# Side-chain requirements of a nanobody interface with a cofactor biosynthesis domain

A binder at this site must cover an aromatic and aliphatic patch while accommodating the charged side chains around it. The target is a bacterial dinitrogenase iron-molybdenum cofactor biosynthesis domain-containing protein. All structures and binding effects described here come from computation, and none has been measured.

Target sequence: MLLSNPPEIQALRFGRIVIDNVVYNRDVIIFPDRVLSNWRRRDGHNLALEDLVEVLEGNPETIILGQGVFGRMKVSGDVREWITERGIELIVFRTEGARKAYNELREQRRVIAALHLSC

Starting nanobody: QVQLVESGGGLVQPGGSLRLSCAASRSISGLMKAGWYRQAPGKERESVASHWSGGTPYYADSVKGRFTISRDNAKNTVYLQMNSLKPEDTAVYYCTTMYDESDPPSWGQGTQVTVSS

In silico complex, binder last:
């Protein structure tokens, strides 16, 4: 696999995201060199550490979590503390805000973004 | 609508320090992002420092180690501490904030910093 610039989010709508000219209709994880589609959580309303295994294995400096258009994906204090205690920055916004942070920060540090695209 | 007023600029000798303030007309405790940009004559505006809430500040390479962005929520103020100033830091400095992903960023009117002997 050839190295490329970190993926760029070009458009975002309820349930749909365009990244480097590719349309995704399921939740995604964006790595510095690839996009994982069909990201699912055990409980769609409550993010657990087990849902972030691929993210954590990617050795991010910064994790960006998009909570959905209406913020329905919740991130508990326990998950937040586990991540930040290990020196990893954690940024959590509704997904349009997460998109804006991702497009800026992807150029500044090693970012992995996990984005819920619907509610 | 947020009003932003920058202050603290001025004329300073090389090696000196200044602290810029950016007073916001509403609470800054809910900000998504705060930042400082600068524009020197004949040049494009450039990011100097930025801070997305939850993350650590970013600094341009030209100012890293010399400049520090910070916030005082009680005073609704964002700061830029500038140490070891150089003539190339001469510019108009602008504060920016973002409160909501659906609103455009807010900008202040700028404050002039001149570093000259």
């Amino acid at each position: 696999m050839l190295l490329s610039n970190p993926p760029e989010i070009q458009a975002l709508r309820f349930g749909r995201i365009v990244i480097d000219n590719v349309v995704y209709n399921r939740d995604v994880i964006i790595f510095p060199d690839r996009v994982l589609s069909n990201w699912r959580r055990r409980d769609g309303h409550n993010l657990a550490l087990e849902d972030l295994v691929e993210v954590l294995e990617g050795n991010p400096e910064t994790i960006i979590l998009g909570q959905g258009v209406f913020g329905r994906m919740k991130v508990s204090g326990d998950v937040r503390e586990w991540i930040t205690e290990r020196g990893i920055e954690l940024i959590v916004f509704r997904t349009e805000g997460a998109r804006k942070a991702y497009n800026e920060l992807r150029e500044q540090r090693r970012v992995i973004a996990a984005l819920h695209l619907s509610c | 609508q947020v009003q932003l007023v920058e202050s603290g600029g001025g004329l300073v000798q090389p090696g000196g320090s200044l602290r810029l303030s950016c007073a916001a007309s509403r609470s800054i405790s809910g900000l998504m992002k705060a930042g400082w940009y600068r524009q020197a004559p004949g040049k494009e505006r450039e990011s100097v420092a930025s801070h997305w809430s939850g993350g650590t500040p970013y600094y341009a390479d030209s100012v890293k180690g010399r400049f520090t962005i910070s916030r005082d929520n009680a005073k609704n103020t964002v700061y830029l501490q500038m140490n070891s100033l150089k003539p190339e830091d001469t510019a108009v400095y602008y504060c920016t904030t973002m409160y909501d992903e659906s609103d455009p960023p807010s900008w202040g009117q700028g404050t002039q910093v001149t570093v000259s002997s």

Numbering is sequential along each chain and follows no antibody scheme. Residues belong to the binder unless assigned to the target.

Initially, W52 lies against F93 on a target strand and K100, A101, E104 and L105 on a target helix. Target E104 forms a salt bridge with K33 and hydrogen bonds with S50 and W52. Each round modifies the reference, the best design so far.

## CDR1 and CDR2 at the helix and strand

Round 1. Following M32->L and G54->Y, predicted binding is far weaker than for the reference. M32 normally rests on target F93 and G97, while G54 grazes target L90 and I91. The variant has no reliable pose. A branched leucine or a ring in the CDR2 turn might fit poorly, but their effects cannot be separated.

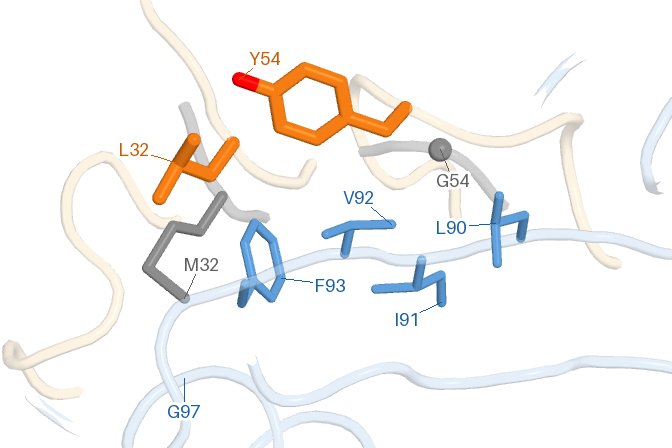
G54->Y and M32->L near target L90, I91, F93 and G97, with old side chains gray, new ones orange and target residues blue. Throughout, dashed lines are the polar contacts of just the one model drawn; the description keeps to bonds found in a majority of the models.

Round 2. For W52->Q with T56->K, the computed consequence is a large loss of binding. No dependable placement emerges. Glutamine gives up the indole's broad packing surface, and lysine puts a positive charge where T56 hydrogen-bonds to target E89 and R109. Either change could be responsible.

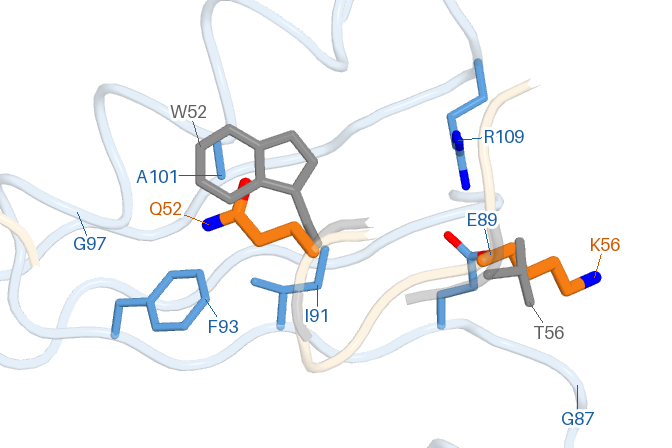
W52->Q and T56->K, laid onto the earlier pose, near target E89, F93, A101 and R109.

Round 3. Per the model, W52->F with Y58->W appears to compromise binding. W58 still contacts target Q108, and F52 keeps most of the hydrophobic patch. However, phenylalanine no longer packs against target K100 and lacks the ring NH needed to hydrogen-bond to target E104, which may account for part of the decline.

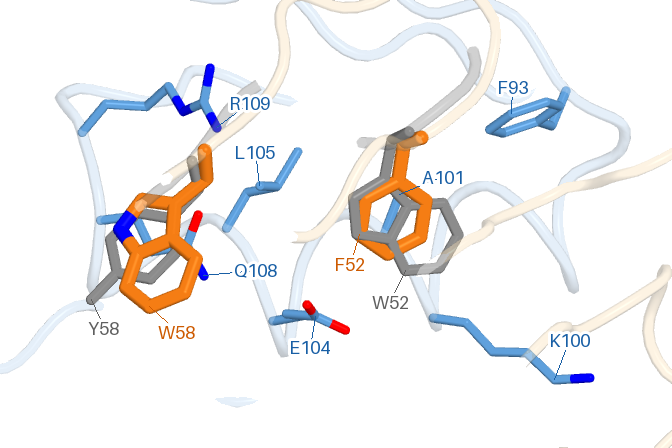
W52->F and Y58->W with target F93, K100, E104, L105 and Q108.

Round 4. After K33->Y, the target is expected to be bound much more weakly. Tyrosine cannot reproduce the salt bridge to target E104, and the complex cannot be modelled with confidence. This single substitution suggests that the lysine's charge, its slender shape or both are important.

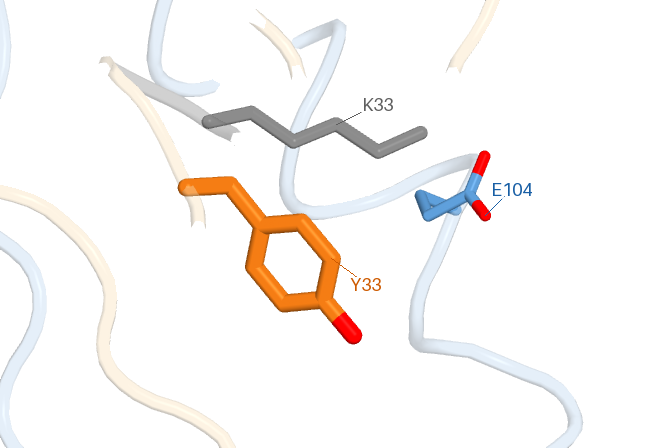
K33->Y beside target E104.

## The CDR2 turn

Round 5. The predicted effect of G55->N is weaker binding. Glycine only skims target E89 and I91, whereas asparagine packs against I91 and hydrogen-bonds to the target V92 backbone. The binder shifts, however. Despite added packing by K33 and Y58, the lost hydrogen bonds from W52 to target E104 and T56 to target E89 probably outweigh the gains.

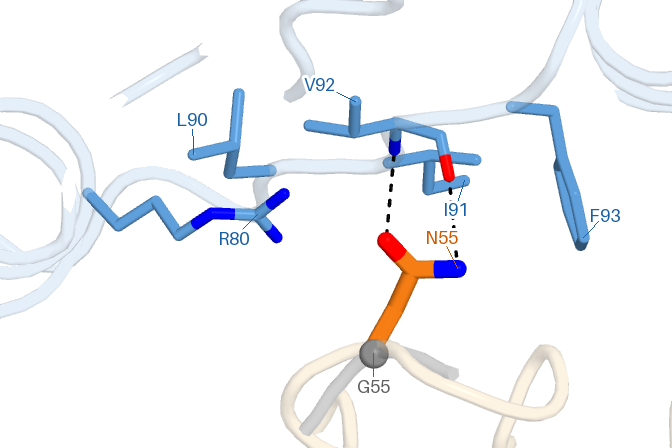
G55->N near target L90, I91 and V92, with the old binder laid onto the new pose.

Round 6. In the calculations, G55->Q with S102->L appears to impair binding. Q55 makes the same target contacts as N55, while L102, like serine, only brushes target K100. The pose moves again, gaining a hydrogen bond from Y37 to target Q108 but losing the same W52 and T56 bonds. The resemblance points tentatively to position 55.

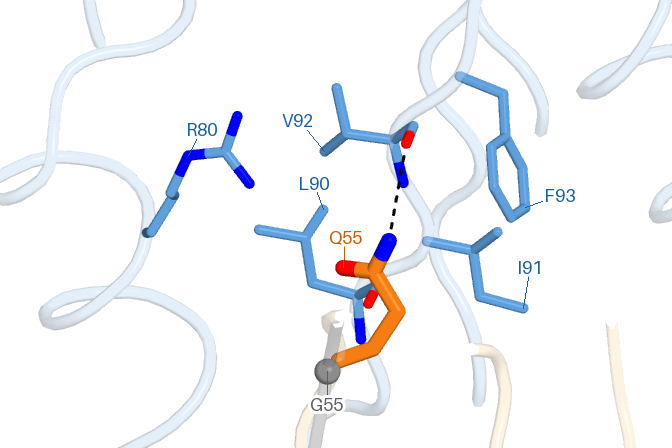
G55->Q near target I91, V92 and F93, with the old binder laid onto the new pose.

## CDR3 and the strand margins

Round 7. Following D100->E, the target is predicted to be bound better. Neither acid holds a persistent target contact at this stage, so the contacts do not explain the gain. Glutamate retains the charge with an extra methylene of reach, and E100 enters the reference.

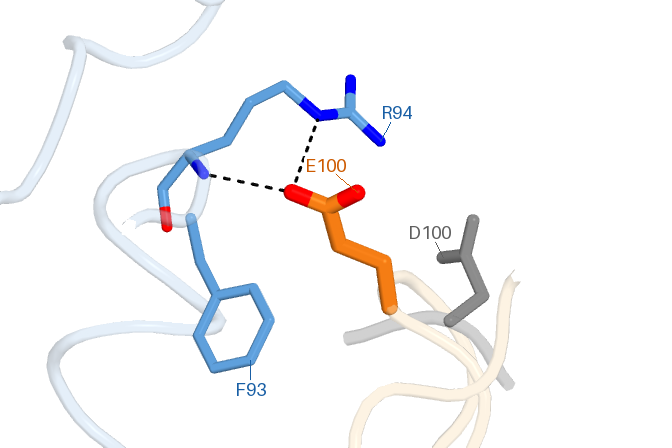
D100->E near target F93 and R94.

Round 8. For T56->A with E101->D, the modelled outcome is improved binding. A56 hydrogen-bonds to target E89 and R109 through its backbone, so the threonine hydroxyl seems dispensable. The shorter D101 surrenders the salt bridge to target R94, while E100 now packs against target F93. Neither substitution can be credited alone, and both are carried forward.

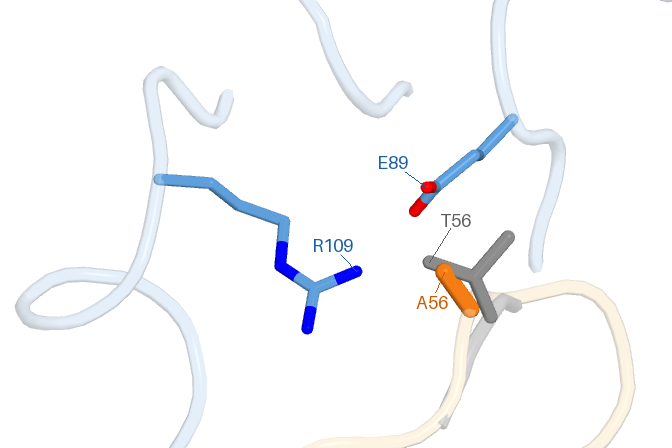
T56->A beside target E89 and R109.

Round 9. By the model's estimate, G54->F with D103->Q severely compromises binding. G54 lightly touches the target strand and D103 lightly touches target K100, yet the variant finds no credible pose. As in round 1, a ring may crowd the turn, although removing an acid near a lysine could also matter.

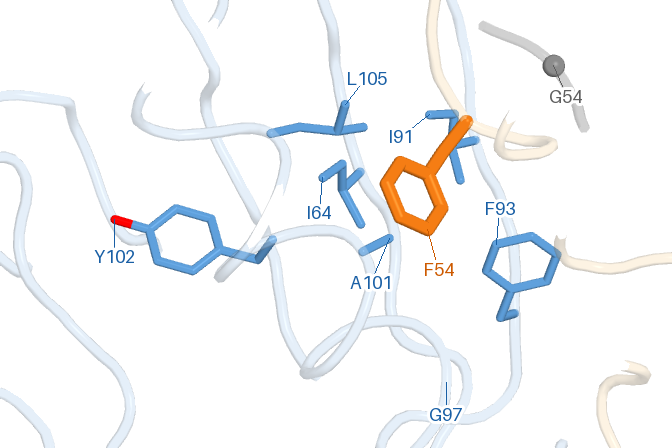
G54->F, laid onto the earlier pose, near target I91, F93, A101 and L105.

Round 10. After A56->G and D103->I, expected binding falls far below that of the reference. G56 loses the backbone bonds to target E89 and R109, and I103 has no lasting contact. The binder moves, and G54 bonds to the target V92 backbone while S50 and W52 release target E104. Added glycine flexibility may loosen the turn, but it is not tested alone.

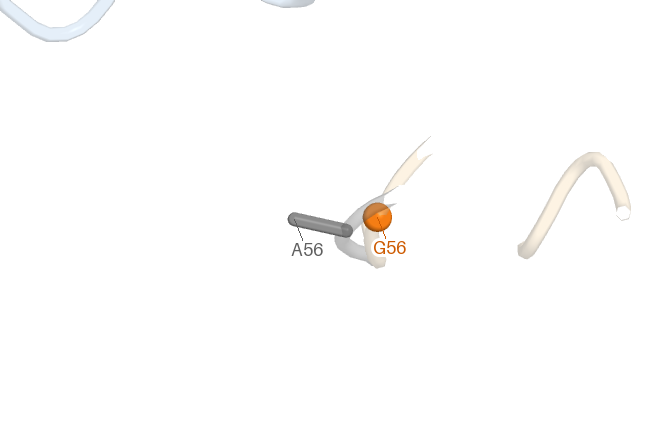
A56->G, with the old binder laid onto the new pose and no target residue close enough to draw.

## The rim of the hydrophobic patch

Round 11. The computed result of M32->I with S102->E is poorer binding. I32 keeps target F93 but loses target G97, and E100 also leaves F93. E102 gains a backbone hydrogen bond to target K100, though no salt bridge, and S53 and M98 add packing. Methionine's long, unbranched chain may span this surface better.

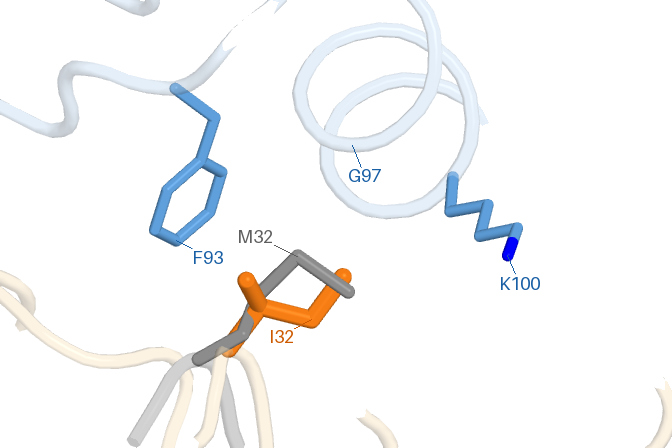
M32->I with target F93, G97 and K100.

Round 12. Per the model, M32->A with G55->S appears to weaken binding sharply. The short alanine contacts target F93 but not G97. S55 packs against target I91 and hydrogen-bonds to target E89 and R109, while the P57 and Y59 backbones bond to target R109 and Q108, respectively. These additions evidently do not offset the cost of the substitutions.

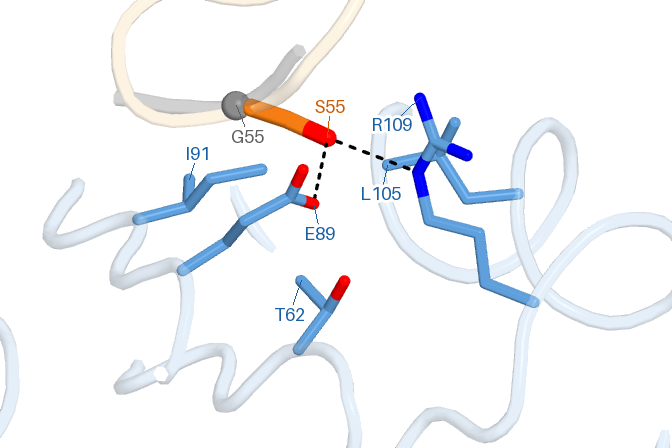
G55->S with target E89, I91 and R109.

Round 13. Following Y58->W alone, predicted binding is much worse. The larger ring leaves target Q108 for target E89 and R109. In the shifted pose, W52 trades target K100 for I91, and both S50 and W52 lose their bonds to target E104. Tryptophan seems a poor fit here and may also have contributed in round 3, even with Q108 retained.

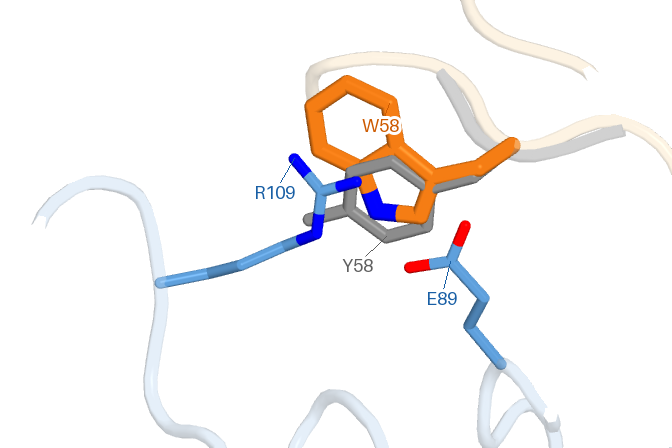
Y58->W with target E89 and R109, the old binder laid onto the new pose.

Round 14. For G55->S alone, the modelled consequence is a steep decline in binding. Serine hydrogen-bonds to the target L90 backbone, but the binder moves, W52 leaves target K100, and the S50 and W52 bonds to target E104 disappear. Every replacement tried at 55 accompanies a decline, suggesting that the turn needs glycine's small size or backbone freedom.

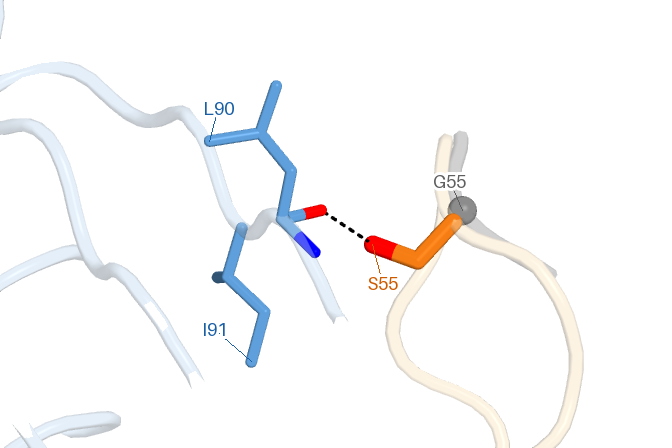
G55->S near target L90 and I91, with the old binder laid onto the new pose.

## Around target E104 and K100

Round 15. In the calculations, G30->S with S50->T appears to strengthen binding. Position 30 has no steady contact before or after, and T50 only grazes target E104, giving up serine's hydrogen bond. The contacts offer no explanation, though an effect on the binder's own conformation is possible. Both substitutions join the reference.

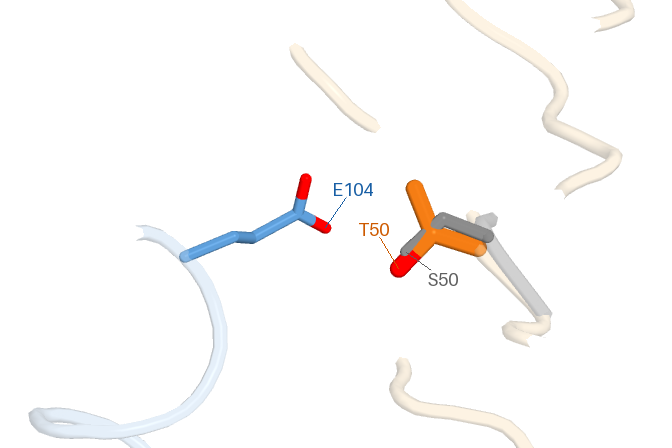
S50->T beside target E104.

Round 16. After T50->S and D103->N, the target is expected to be bound less well. S50 restores the hydrogen bond to target E104, while N103 remains at the fringe of target K100 without a negative charge. The restored bond does not secure a gain, and either substitution could cause the decline.

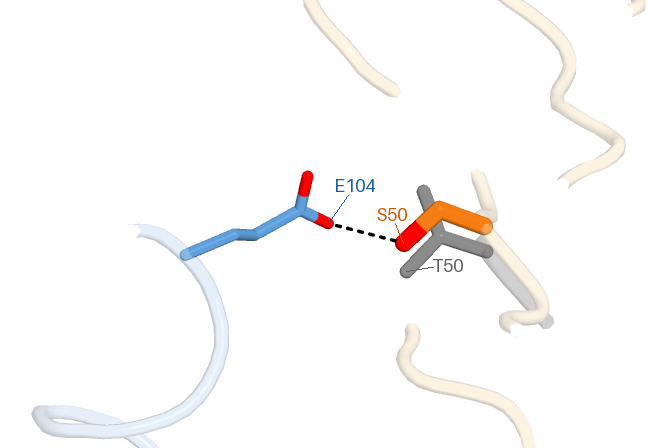
T50->S beside target E104.

## The complete interface

The best design is that of round 15, carrying G30->S, S50->T, T56->A, D100->E and E101->D. It has a confidently modelled interface and is predicted to bind far better than the starting nanobody.

Final nanobody: QVQLVESGGGLVQPGGSLRLSCAASRSISSLMKAGWYRQAPGKERESVATHWSGGAPYYADSVKGRFTISRDNAKNTVYLQMNSLKPEDTAVYYCTTMYEDSDPPSWGQGTQVTVSS

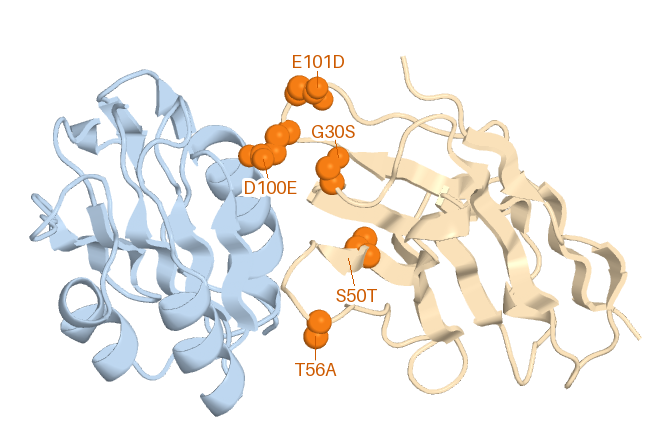
The final complex, with the target pale blue, the binder pale orange and side chains that differ from the start as orange spheres.

The predictions favor tryptophan at 52, covering the target's F93, A101 and L105 patch and hydrogen-bonding to target E104, with lysine at 33 pairing with that same acid. Around this core, they favor methionine at 32 across target F93 and G97, tyrosine at 58 against target Q108, and alanine at 56, whose backbone engages target E89 and R109. Glutamate suits position 100, where it ultimately packs against target F93 and R94, bonds to the R94 backbone and forms a salt bridge with its side chain.

The predictions disfavor replacing K33 with tyrosine, enlarging Y58 to tryptophan or adding a side chain at G55. Rings at 54 and loss of the acid at 103 are also disfavored, though only tested in combination. New peripheral hydrogen bonds appear to be a poor exchange whenever they pull W52 away from target E104.